User: The target is a UspA domain-containing protein from Cannabis sativa.

Target sequence: MATAEKPVMVLGFDHGEQSDYALEWTLDHFFVPFAPNFPFQLVIVHAIHISHPFIKQLGPAVAKERAFEMSAERVLDKTQQIFVTKSVKDVVVEVIEGEAHNVLCQTVEKHHASMLVVGNNGYGYGAIKRLFWRGVSDYCAQHAKCSVMTVKKPKIKRS

Starting minibinder: LRRRIRETERRLAEARRQLRALGATEESSRRAARRAQPTPSRSRGGRRVGRYQLASMEDTLAFQALMLQKRLDRLRAALAAAQ

Co-folded model of the target and the binder:
Amino acid sequence: MATAEKPVMVLGFDHGEQSDYALEWTLDHFFVPFAPNFPFQLVIVHAIHISHPFIKQLGPAVAKERAFEMSAERVLDKTQQIFVTKSVKDVVVEVIEGEAHNVLCQTVEKHHASMLVVGNNGYGYGAIKRLFWRGVSDYCAQHAKCSVMTVKKPKIKRS
Amino acid sequence: LRRRIRETERRLAEARRQLRALGATEESSRRAARRAQPTPSRSRGGRRVGRYQLASMEDTLAFQALMLQKRLDRLRAALAAAQ
Repeated sequence: MATAEKPVMVLGFDHGEQSDYALEWTLDHFFVPFAPNFPFQLVIVHAIHISHPFIKQLGPAVAKERAFEMSAERVLDKTQQIFVTKSVKDVVVEVIEGEAHNVLCQTVEKHHASMLVVGNNGYGYGAIKRLFWRGVSDYCAQHAKCSVMTVKKPKIKRS
Repeated sequence: LRRRIRETERRLAEARRQLRALGATEESSRRAARRAQPTPSRSRGGRRVGRYQLASMEDTLAFQALMLQKRLDRLRAALAAAQ
């Protein structure tokens, strides 16, 4: 290509406190200090696993479309508040039906991303982390051709 | 329900104030919101995909205001149905 493109950073986002922290931390360290010349094109991706028994009563196609729209609205609402607060622009948000580990790794491949950022076990993978430690970051680390960064919200640390 | 309506109204007013502070008009804001709003699509596997391009602060704020208005409309309709 005659024109160089910025490297792409993909960030996995859900409605969880861990992913909120991961997004804010990422913007504070990789975007805000470099404004207005951001070093990455940011693509925020949210995977929606549409498997709600109560939604099936409305007819499968309509219920799934409604659930997709509701989830997209919640993600956009939260991420937009953060973008406005931190004056970050030129962001892409993608909402994709599928399992988180597949969606994230496929999005990295689609965009030829240089980095994938995920929060600590906050992507709706269940309550017991040891049982699911082969989750999003582990799967993508094995299959993605980019660096994977896990951002962990600090907790009470004892020395 | 009424608490959610008031919160949504407050947030919508704030987004509109910020748009005015950027010099946005009603018309430019509608155009910005349309630019950010995706055409629904499917991936190669038939999965639902929504792609939202938030190129500028005006685009971001305008799309936020659009979403808040839609949410407000839904909440008001739900309140009316509950009476």

All structures and binding outcomes here are predictions, with no measurements behind them.

Binder Met57, in helix 3, rests against target Val84 and Ser87. What does p.Met57Gln do to binding?

Expert: Predicted binding becomes far weaker, so the edit is dropped. The variant has no reliable placement on the target. Plausibly, a polar amide suits the nonpolar Val84 surface poorly.

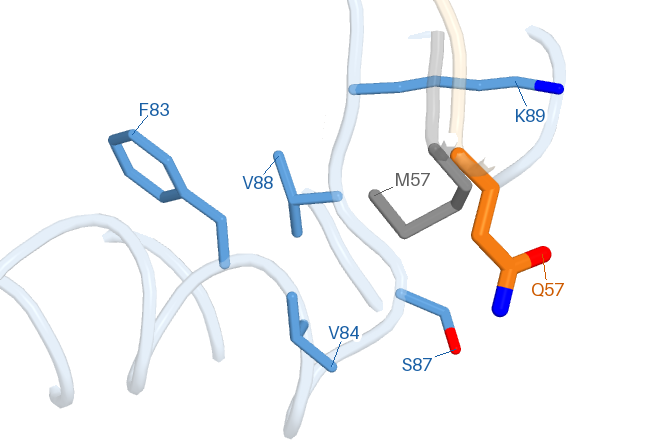
Edit p.Met57Gln near target Val84 and Ser87, with the old side chain gray, the new one orange and target residues blue. In every panel, a dashed line is a polar contact in that particular model; the discussion ignores those that don't recur across predictions.

User: In strand 2, binder Arg48 touches target Lys64 and Phe68 and forms salt bridges with Glu65 and Glu97. Is the binder worse than the parent sequence after p.Arg48Leu?

Expert: Yes, it is predicted to bind worse. Leucine lies against target Lys64, Glu65 and Phe68 and keeps the backbone bonds to Glu97, but loses both salt bridges, which may explain the decline.

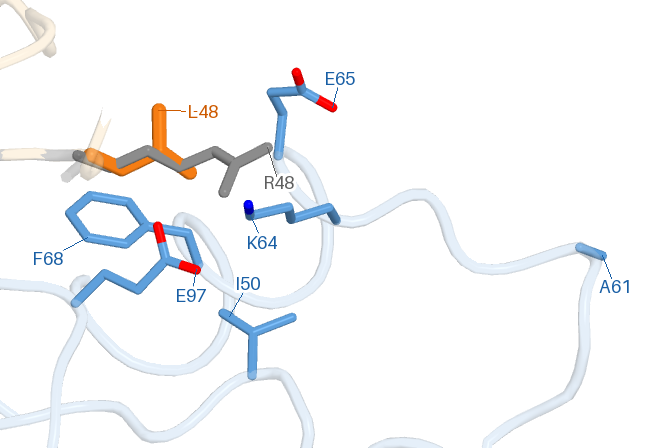
Edit p.Arg48Leu near target Lys64, Glu65, Phe68 and Glu97.

User: My colleague thinks p.Arg48Tyr, replacing the same arginine, binds more poorly than the parent sequence. Is that true?

Expert: Yes, the prediction agrees. Tyrosine touches the same target residues as leucine, and binder Arg47 loses its hydrogen bond to target Gln106. Again, packing seems not to replace positive charge, so Arg48 stays.

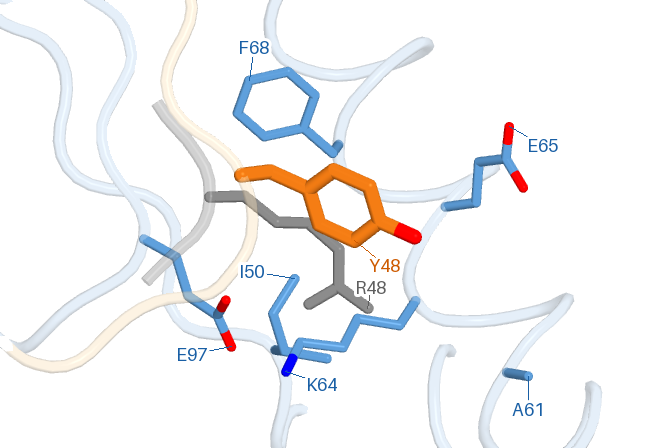
Edit p.Arg48Tyr near target Lys64, Glu65, Phe68 and Glu97.

User: Binder Leu54 ends strand 2, touching target Phe83 and pairing with the backbone of Asp90 and Val91. Keep or toss p.Leu54Phe?

Expert: Keep; predicted binding improves. The backbone pairing holds, while the ring meets target Leu76, Gln80 and Val93 instead of Phe83. It probably fills the space between the target's helix and strand better.

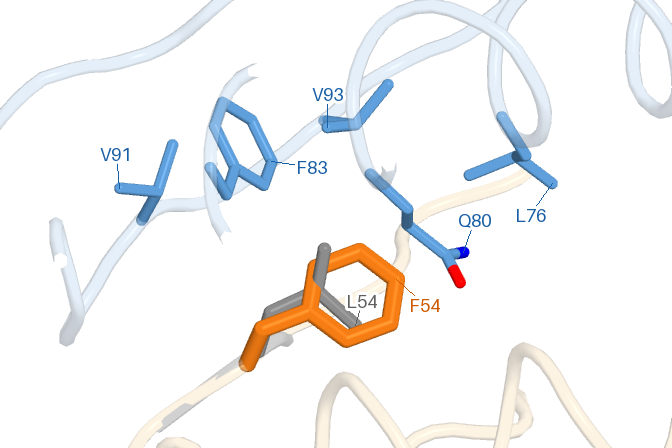
Edit p.Leu54Phe near target Leu76, Gln80, Phe83 and Val93.

User: Binder Gly50, in the same strand, pairs with the backbone of target Val95. Is p.Gly50Leu a poorer binder than the parent sequence?

Expert: No, it is a better binder by prediction, and is carried forward. Leucine keeps the pairing and reaches target Phe68. Having a side chain likely adds packing and steadies the strand. Binder Arg48 loses its salt bridge to target Glu97, so that bridge appears dispensable here.

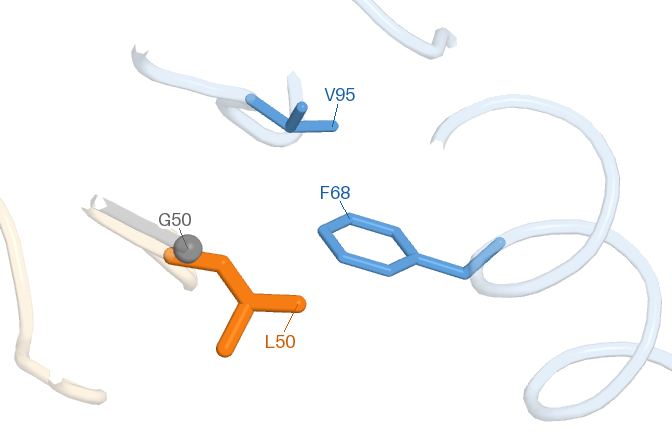
Edit p.Gly50Leu near target Phe68 and Val95.

User: Binder Met67, in helix 3, now lies against target Glu73 and Asp77. What consequence does p.Met67Arg have?

Expert: Essentially none for predicted binding, so methionine stays. Arginine forms salt bridges with both acids, touches target Leu76 and hydrogen-bonds to Gln80. However, binder Phe63 loses contact with those last two residues, perhaps cancelling the gain.

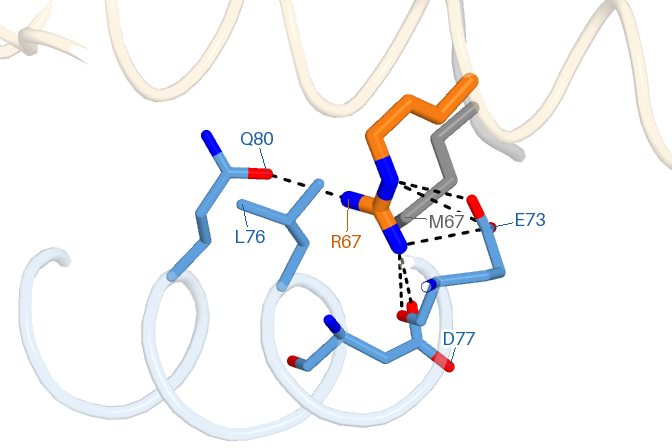
Edit p.Met67Arg near target Glu73, Leu76, Asp77 and Gln80.

User: Binder Arg47, in strand 2, touches target Glu97 and Gly98. Does p.Arg47Asp leave the binder worse than the parent sequence?

Expert: No, it is expected to bind about the same, and is not adopted. Aspartate touches only target Glu97. Tolerance of this reversal suggests that charge matters little here.

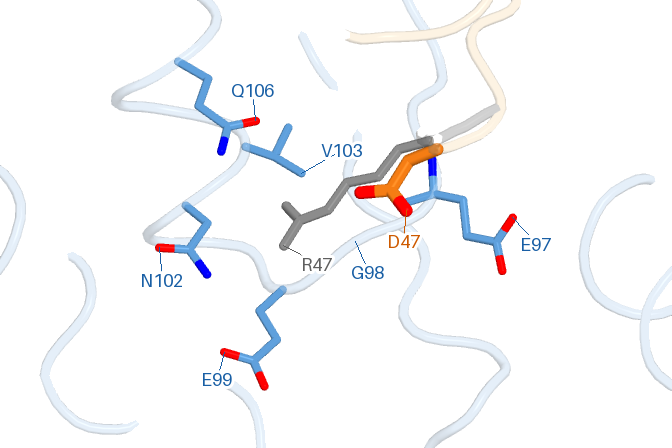
Edit p.Arg47Asp near target Glu97 and Gly98.

User: Binder Gln53, also in the strand, hydrogen-bonds to target Asp90. Does p.Gln53Asn weaken binding, as my colleague suspects?

Expert: No, computed binding is comparable, and glutamine stays. The shorter asparagine loses that bond and only grazes target Val91 and Val92, so the bond probably contributes little.

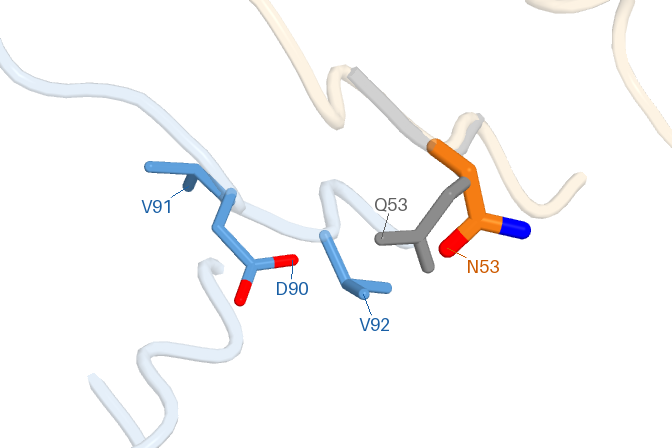
Edit p.Gln53Asn near target Asp90, Val91 and Val92.

User: Binder strand residue Arg51 contacts target Val92 and forms a salt bridge with Glu94. Keep or toss p.Arg51Lys?

Expert: Either; predicted binding is about the same, and the parent sequence stands. Lysine touches both residues without the salt bridge, suggesting that the bridge is optional.

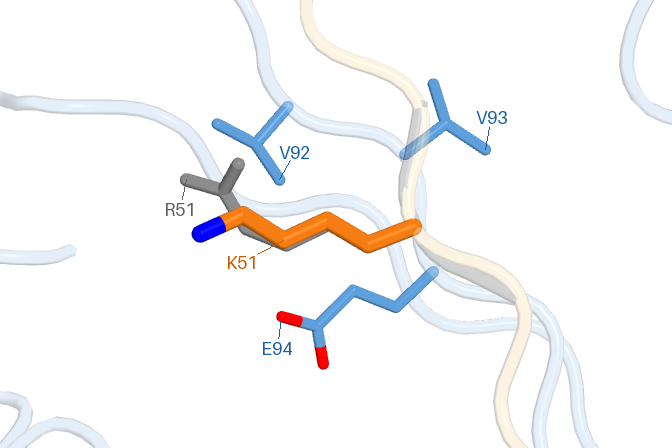
Edit p.Arg51Lys near target Val92 and Glu94.

User: Is p.Arg51Glu, which reverses that arginine's charge, a poorer binder than the parent sequence?

Expert: No, it is modelled as equivalent, and arginine remains. Glutamate still touches target Val92 and Glu94, despite sharing the latter's charge. Water may screen the repulsion.

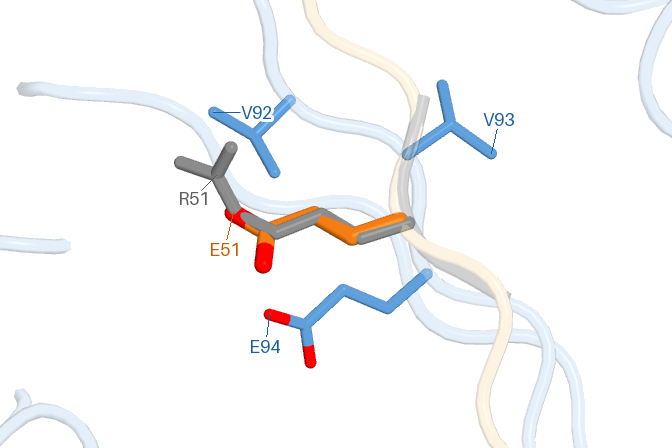
Edit p.Arg51Glu near target Val92 and Glu94.

User: Mid-strand, binder Tyr52 sits against target Leu76 and Val93 and pairs with the latter's backbone. How does p.Tyr52Pro affect binding?

Expert: Predicted binding becomes far weaker, and the edit is discarded. No dependable bound arrangement emerges. Proline lacks a backbone amide hydrogen and fits strands poorly, so it probably disrupts pairing, besides removing the aromatic ring.

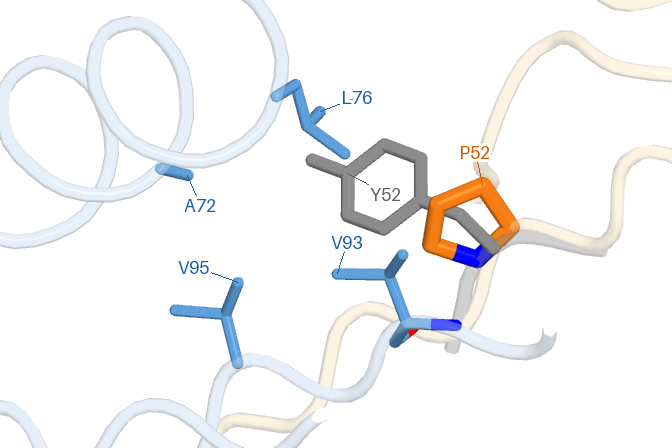
Edit p.Tyr52Pro near target Leu76 and Val93.

User: Binder Gln18, in helix 1, just brushes target Val84. Is the binder worse after p.Gln18Asp?

Expert: No, it is predicted to bind about as well, and glutamine stays. Aspartate makes no lasting target contact, so this position seems peripheral.

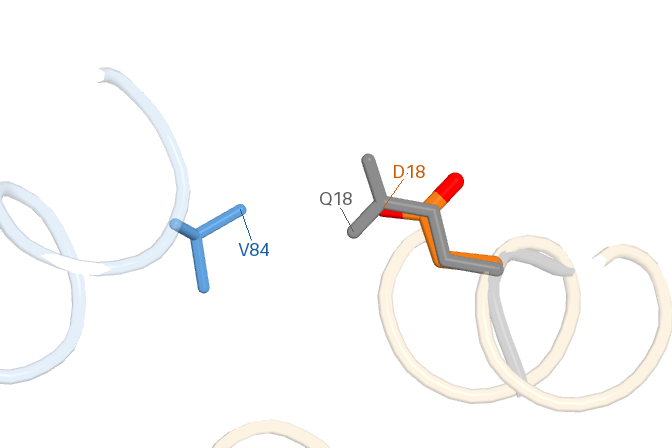
Edit p.Gln18Asp near target Val84.

User: Binder Thr60, in helix 3, touches target Gln80. My colleague expects p.Thr60Ile to bind more poorly than the parent sequence. What is your opinion?

Expert: It is predicted to bind more strongly, and becomes the parent sequence. Isoleucine contacts target Phe83 and Lys89, while binder Phe54 shifts its packing from target Val93 to Val91. A larger, nonpolar side chain probably suits the phenyl ring and lysine's hydrocarbon stem better.

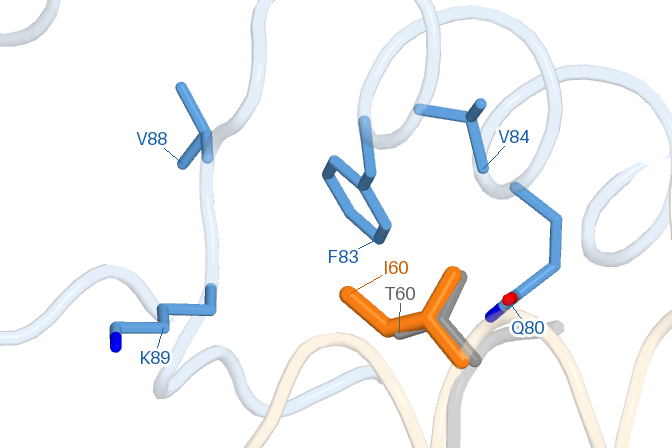
Edit p.Thr60Ile near target Gln80, Phe83 and Lys89.

User: Binder Met67 still touches target Glu73 and Asp77. With binder Ile60 in place, keep or toss p.Met67Arg?

Expert: Either; computed binding is again about the same, and methionine remains. Both salt bridges form, but binder Phe63 again loses target Leu76 and Gln80, suggesting the same trade-off.

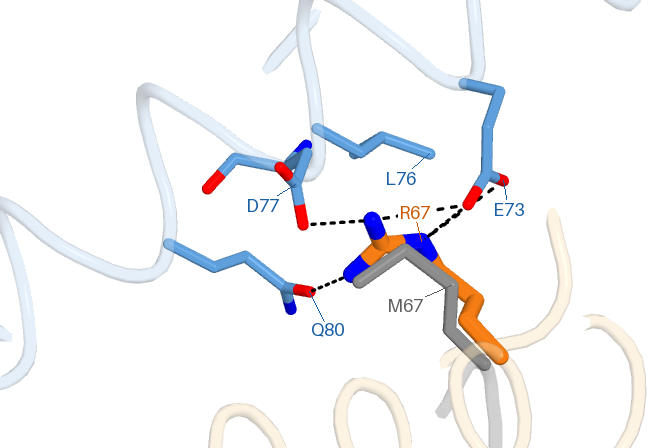
Edit p.Met67Arg near target Glu73, Leu76, Asp77 and Gln80.

User: Binder Ala55, in the loop after strand 2, makes a backbone hydrogen bond with target Asp90. Is p.Ala55Gly a poorer binder?

Expert: No, it is predicted to be equivalent, and alanine stays. Glycine only skims target Lys89 and Asp90, so this bond beyond the strand's end appears expendable.

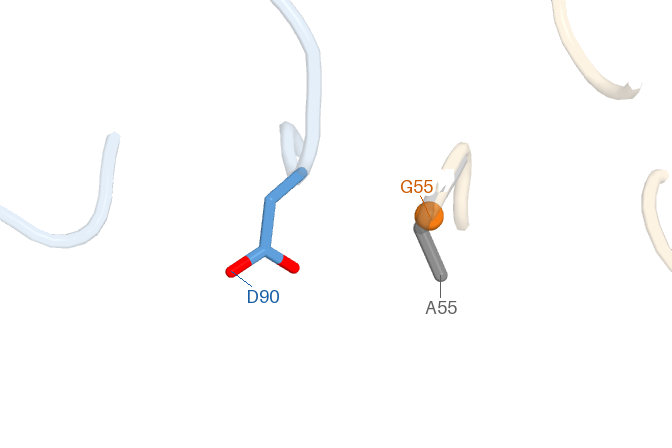
Edit p.Ala55Gly near target Asp90.

User: Binder Leu50 touches target Phe68 and pairs with Val95. What consequence does p.Leu50Glu have?

Expert: Predicted binding is essentially unchanged, and leucine stays. Glutamate preserves both contacts, so the earlier gain probably came from replacing glycine with a side chain that reaches target Phe68, even if its tip is charged.

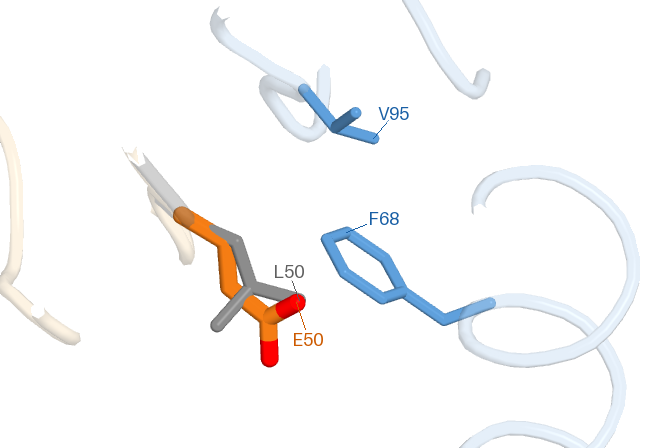
Edit p.Leu50Glu near target Phe68 and Val95.

User: Binder Gln53 now rests on target Val92. Is the binder worse than the parent sequence after p.Gln53Ile?

Expert: No, modelled binding is about the same, and glutamine remains. Isoleucine has only glancing contact with target Val91 and Val92, again suggesting an undemanding position.

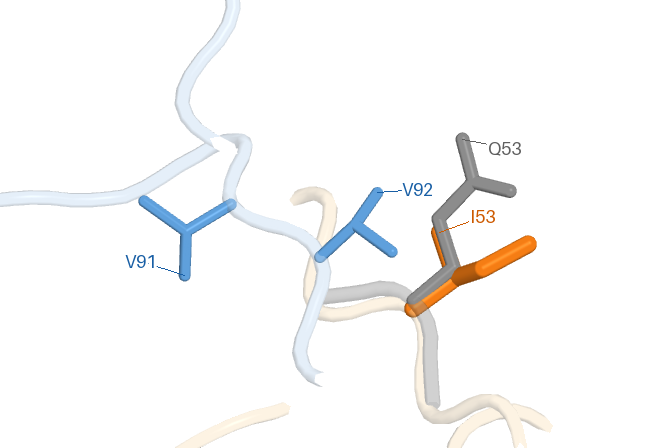
Edit p.Gln53Ile near target Val91 and Val92.

User: Which design is best overall, and what does this target want?

Expert: The best is p.Gly50Leu/p.Leu54Phe/p.Thr60Ile, predicted to bind far better than the start, with a confidently modelled interface.

Final sequence: LRRRIRETERRLAEARRQLRALGATEESSRRAARRAQPTPSRSRGGRRVLRYQFASMEDILAFQALMLQKRLDRLRAALAAAQ

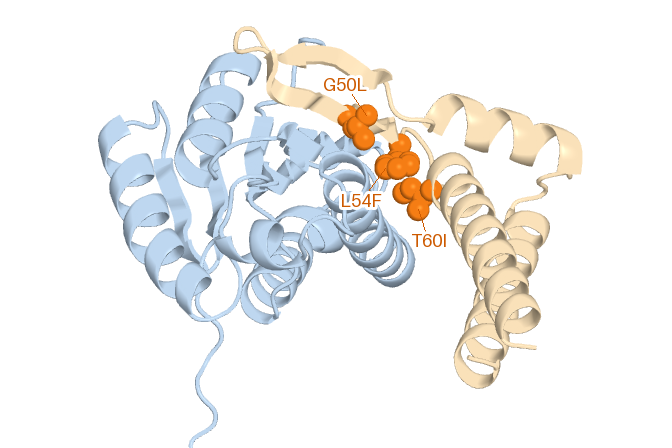
The final complex, with the target pale blue, the binder pale orange and side chains that differ from the start as orange spheres.

The predictions favor a binder strand, roughly positions 48 to 54, paired with the target backbone from Asp90 to Glu97. Along it, they favor arginine at 48, a side chain at 50 that reaches target Phe68, and tyrosine at 52 and phenylalanine at 54 against target Leu76. In binder helix 3, they favor nonpolar Met57 and Ile60 over the patch around target Phe83 and Val84.

They disfavor proline at binder position 52, glutamine at 57, and leucine or tyrosine at 48. Binder positions 18, 47, 51, 53 and 55 tolerate the edits tried, and extra salt bridges from 67 bring no predicted gain.